Mutating a nanobody against a DUF7344 domain-containing protein

The target was a DUF7344 domain-containing protein from unclassified Halobacteriales.

Target sequence: MVDSPGDSEPDEIANAVFRALSNTERRYVLYYLRARRAVDVDELATVVAGWLGARESDQGIVDPEDRKRVRIRLYHDHLPRLADEGFVRYDRERVEVELEPVPETLDTVLDLSLQHERDATVGYDPGPNAGR

Starting nanobody, numbered sequentially rather than by an antibody scheme: EVQLVESGGGTVQPGGSLRLSCEVSGTVSSIFLMGWDRQAPGKQRELVATIFIKGVIFYADSVKGRFAISRDKDKNTVYLEMNNLKPEDTAVYYCDVFAFPRSSSSMPHSWGQGTQVTVSS

Every structure and binding effect described here was computed, not measured.

Round 1 tried Y59D in the binder's CDR2, and the result was predicted to be an equivalent binder. The tyrosine had rested against target I61, while the aspartate found no lasting partner. Losing an aromatic ring and adding a charge made little difference, which suggested that this contact contributed little. The starting design remained the reference, the best design so far and the one on which each new mutation was made.

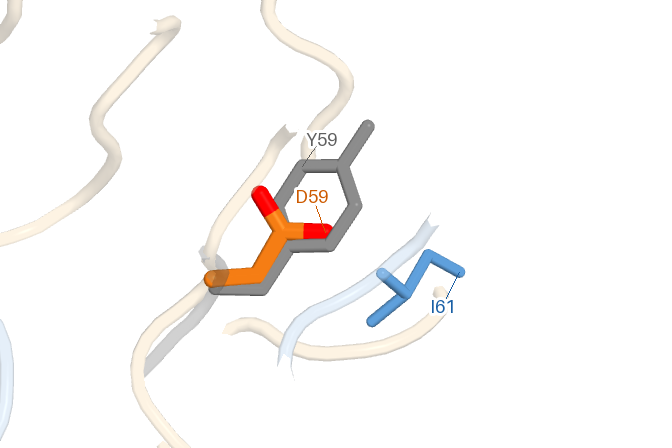
Y59D near target I61, with the old side chain in gray, the new one in orange and the target in blue. In every panel, a dashed line is a polar contact in that particular model; the text follows the consensus of the predictions, so the two can differ.

For round 2's S104A, in CDR3, binding was expected to be on par with the reference. The serine had only grazed target D111, and the alanine settled against it. Elsewhere, binder F32 picked up target T121 while binder V56 let go of target A54. These small shifts brought no net benefit, and the serine stayed.

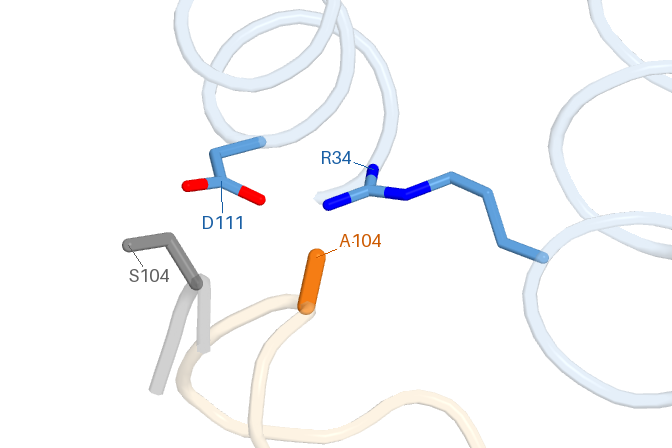
S104A with target R34 and D111.

Next to the reference, the L33S variant of round 3 was modelled to bind about equally well. This CDR1 leucine had brushed target V47, and the serine brushed target W51 instead. With so little contact either way, there was probably little hydrophobic packing to lose. The mutation was not kept.

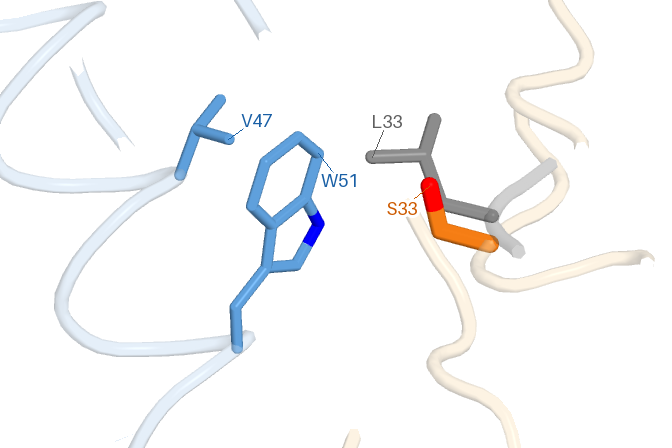
L33S with target V47 and W51.

In round 4, the model suggested that I57M left affinity where it was. This CDR2 residue formed backbone-to-backbone hydrogen bonds with G60 and V62 in a target loop. Methionine preserved them, as might be expected of bonds that use no side-chain atoms, and added packing against target I61. The reference did not change.

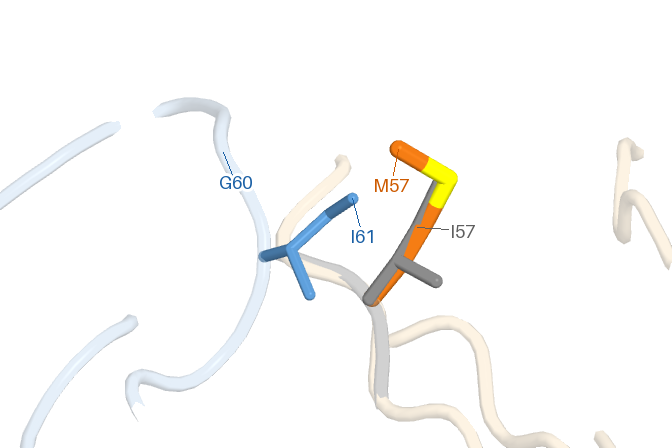
I57M beside target G60 and I61.

With I31Y installed in round 5, the nanobody was predicted to be a superior binder. Neither isoleucine nor tyrosine held a consistent contact with the target from this CDR1 position. Farther off, binder L47 gained packing against target E43, and binder K54 against target D58. The effect may have been indirect, since nothing at the mutated site explained it. The I31Y design became the reference.

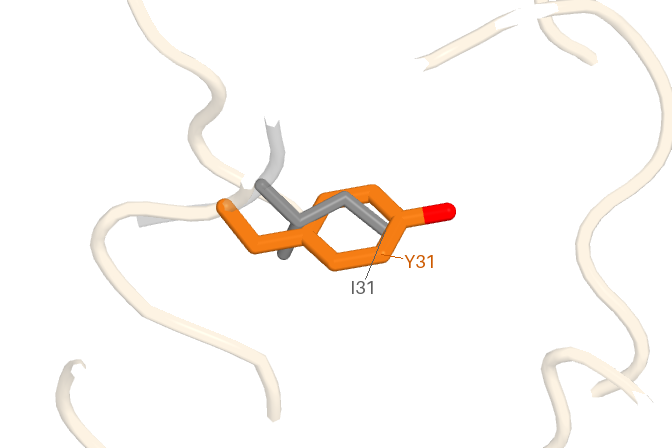
I31Y, with no target residue close enough to be drawn.

For I57L, in round 6, binding was expected to be stronger than the reference's. Leucine kept the backbone hydrogen bonds to target G60 and V62 but lacked the packing on target I61 that isoleucine showed in this background. Binder I53 also lost target V122, and binder V56 lost target Q59. These losses did not account for an improvement, but I57L was carried forward.

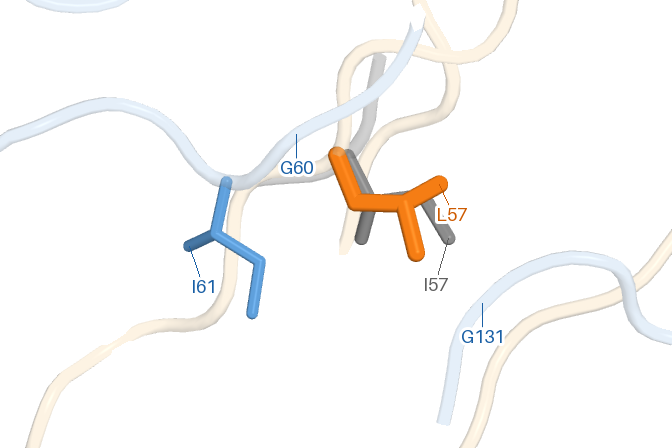
I57L with target G60, I61 and G131.

Round 7's S29E variant was modelled to bind about as well as the reference. In CDR1, a serine that had scarcely reached target R118 became a glutamate that formed a salt bridge with it. Binder I53 regained target V122, while binder F58 lost target V62. Salt bridges can cost as much in lost hydration as they return, which may have happened here. The serine was retained.

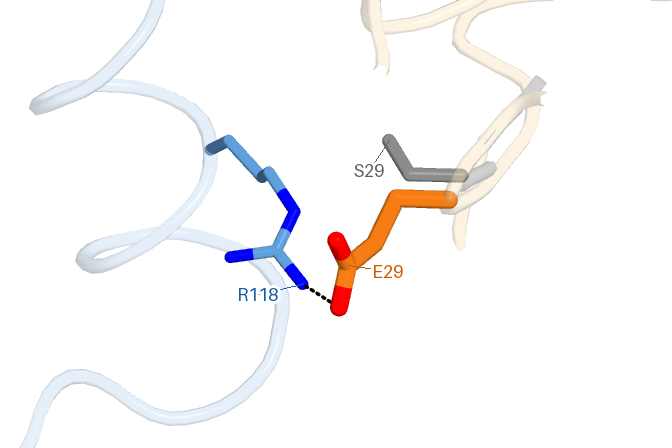
S29E beside target R118.

The model suggested that I53P, in round 8, raised affinity. The CDR2 isoleucine had leaned on target T121 alone, whereas proline nestled against target A54, T121 and V122, joining helical stretches far apart in sequence. Its compact, nonpolar ring plausibly suited these small side chains, and its restricted backbone may have steadied the loop. I53P joined the reference.

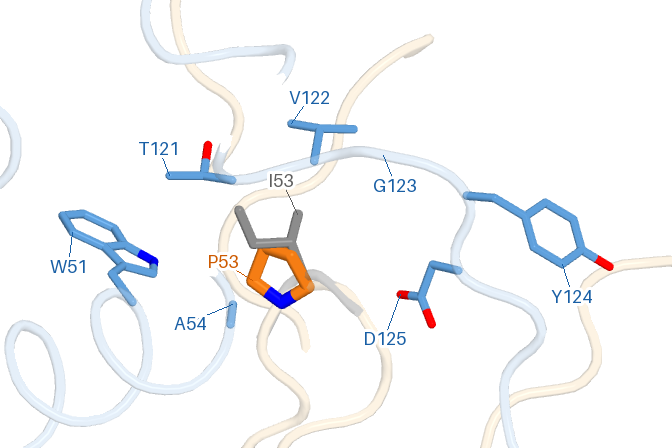
I53P among target residues including W51, A54, T121 and V122.

With P53R installed in round 9, the nanobody was predicted to be a far inferior binder. Proline's packing on target A54, T121 and V122 gave way to glancing contacts with target A54, E117 and R118, and binder F52 lost its hold on target V62. A long, flexible, charged side chain seemed poorly matched to a spot that had accommodated a small ring. Proline stayed.

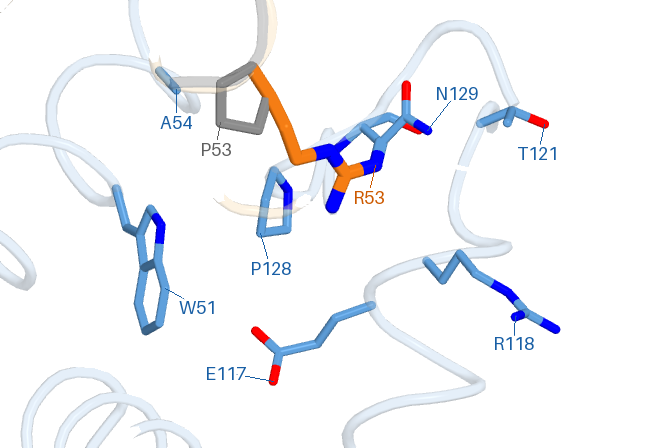
P53R among target residues including A54, E117, R118 and T121.

For round 10's P53A, binding was expected to be weaker than the reference's. Alanine kept target V122 but gave up A54 and T121, and the salt bridge between binder R45 and target E43 disappeared. Being small and nonpolar was apparently not enough, which pointed to the shape or stiffness of proline's ring. The reference was unchanged.

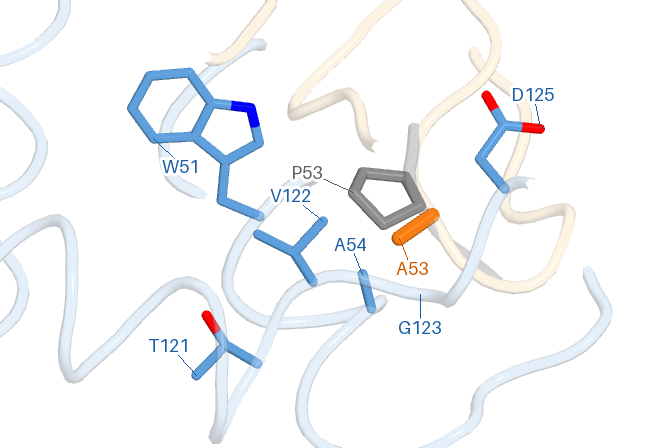
P53A among target residues including A54, T121 and V122.

Compared with the reference, the Y59F variant of round 11 was modelled to bind equally well. Phenylalanine lacks only tyrosine's hydroxyl, yet it no longer sat steadily against target I61. As with aspartate earlier, that contact appeared dispensable. The tyrosine was left in place.

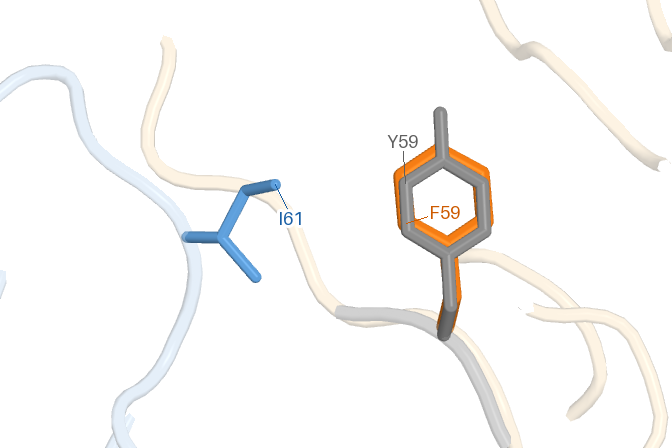
Y59F near target I61.

Round 12 combined S29G/S30A/L57I, and the model suggested that affinity stayed where it was. In CDR1, position 29 traded a faint contact with target R118 for one with target Y124. Binder S30 had hydrogen-bonded to target R118 and touched target V122, whereas alanine packed against target R118 and Y124. In CDR2, isoleucine kept the backbone bonds and added target I61. Undoing I57L might have been expected to hurt, so the CDR1 mutations or the newer background may have compensated, but the effects could not be separated. None was kept.

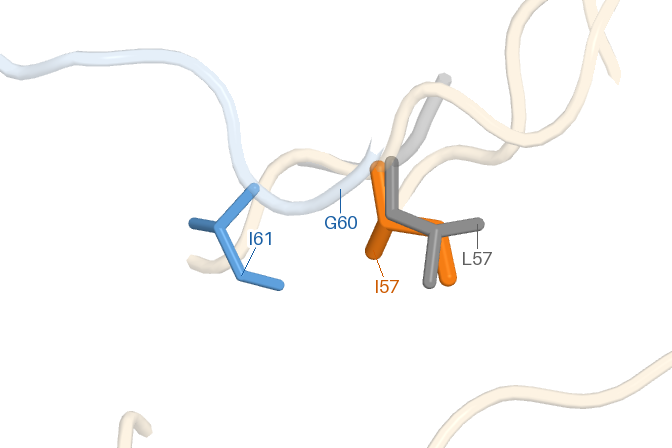
L57I beside target G60 and I61.

With F58Y installed in round 13, the nanobody was predicted to be an equivalent binder. Both rings lay against target T46 and V62 from CDR2, and the added hydroxyl made no new hydrogen bond with the target. The reference kept its phenylalanine.

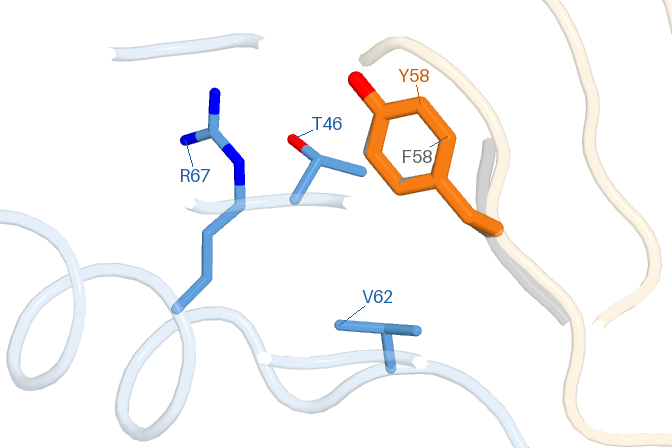
F58Y with target T46, V62 and R67.

For L33W, in round 14, the expectation was weaker binding than the reference's. Leucine had by now been packing against target V47, and tryptophan instead met target Y32 and W51. Binder Y31 gained a backbone hydrogen bond with target G123, which binder P53 also reached, but binder F98 lost target Y32. Since serine had been tolerated here in the starting design, excess bulk was a likelier cause than losing V47, with the large ring perhaps displacing F98. The mutation was dropped.

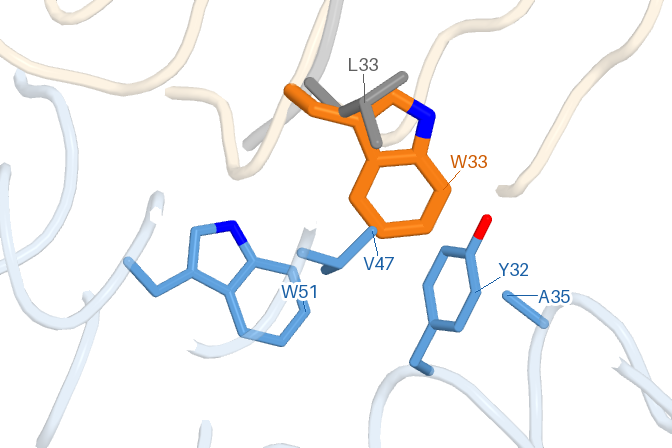
L33W with target Y32, A35, V47 and W51.

Next to the reference, round 15's F58V variant was modelled to bind about as well. Valine still reached target T46 and V62, so an aromatic ring did not seem necessary there. Binder F52 lost target V62, and binder F98 took over from binder W111 in packing against target R36. The reference stood.

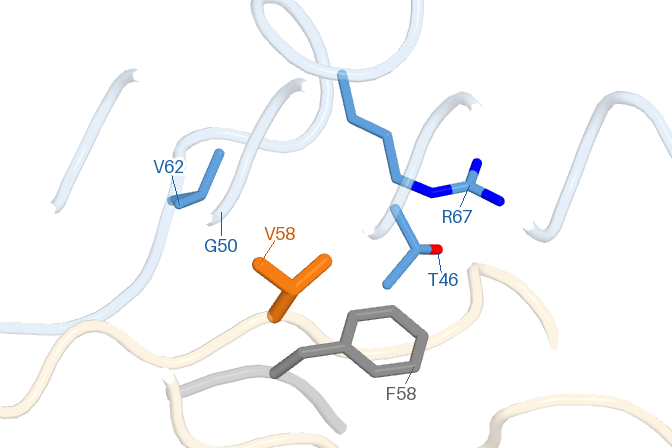
F58V with target T46, G50, V62 and R67.

Round 16 made F100A/M107L/H109F in CDR3, and the model suggested that affinity ended up higher than before. At position 100, phenylalanine's contact with target L114 gave way to alanine's with target R118. Neither residue at 107 engaged the target consistently. At 109, phenylalanine kept histidine's packing on target A35 and R36 without its hydrogen bond to R36, and binder R45 gained packing on that same arginine. A nonpolar ring may have suited the alanine and the arginine's long side chain, but no mutation was tested alone, so none could take the credit. All three were carried forward.

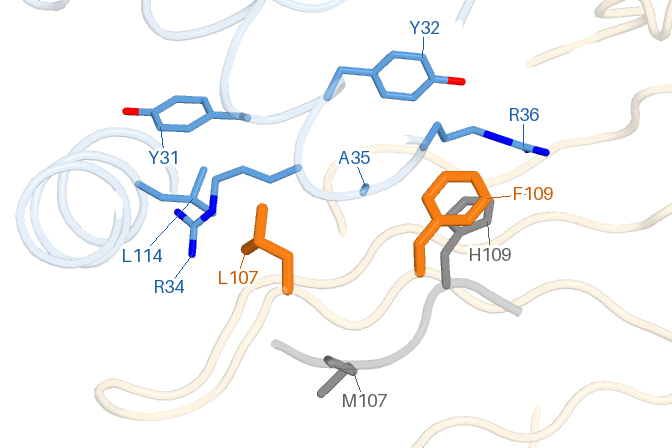
H109F and M107L with target residues including R34, A35 and R36.

With S29R installed in round 17, the nanobody was predicted to be an equivalent binder. The serine had no stable partner in this reference, and arginine only skimmed target Q115, Y124 and D125. Neither a negative nor a positive charge had helped at this position, consistent with a place on the rim of the interface. The serine stayed.

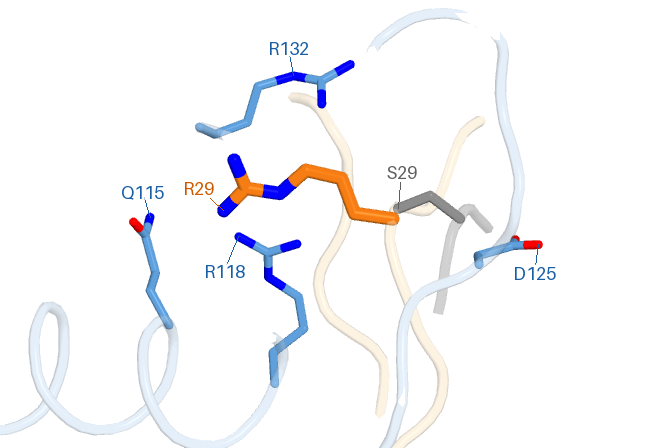
S29R with target Q115, R118, D125 and R132.

The best design overall was the one from round 16, carrying I31Y/I53P/I57L/F100A/M107L/H109F. It was predicted to bind far better than the starting nanobody, and its interface was modelled with confidence.

Final sequence: EVQLVESGGGTVQPGGSLRLSCEVSGTVSSYFLMGWDRQAPGKQRELVATIFPKGVLFYADSVKGRFAISRDKDKNTVYLEMNNLKPEDTAVYYCDVFAAPRSSSSLPFSWGQGTQVTVSS

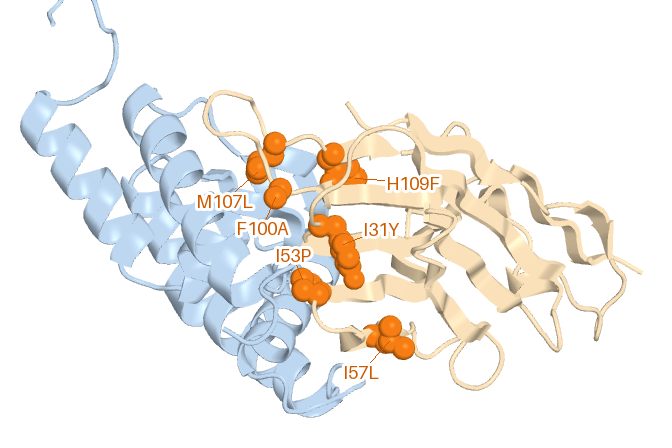
The final complex, with the target in pale blue, the binder in pale orange and the side chains that differ from the start as orange spheres.

The predictions favored a binder whose CDR2 fitted closely against the target's helices and the neighboring loop. The clearest preference was for proline at binder position 53, against target A54, T121 and V122. Beside it, binder F52 covered target V47, G50, W51 and V62, and binder K54 hydrogen-bonded to target A54 and S57. Position 57 paired its backbone with target G60 and V62, with leucine preferred when changed alone. Position 58 accepted phenylalanine, tyrosine or valine against target T46 and V62.

Around that patch, the binder's aromatic F32 and F98 both packed against target W51, its acidic D37 and D96 formed salt bridges with target R36, and its R45 paired with target E43. Like F52 and K54, these were never mutated, so their importance was inferred from the modelled contacts alone. The predictions also favored tyrosine at binder position 31, for no visible direct reason, and the CDR3 residues A100, L107 and F109 as a set.

The choices to avoid in the binder were arginine at 53 above all, then alanine at 53 and tryptophan at 33. The substitutions tried at 29, 59 and 104 made little predicted difference, even when one added a salt bridge. On the whole, the predictions favored side chains whose size and shape suited their site over those that simply added a contact.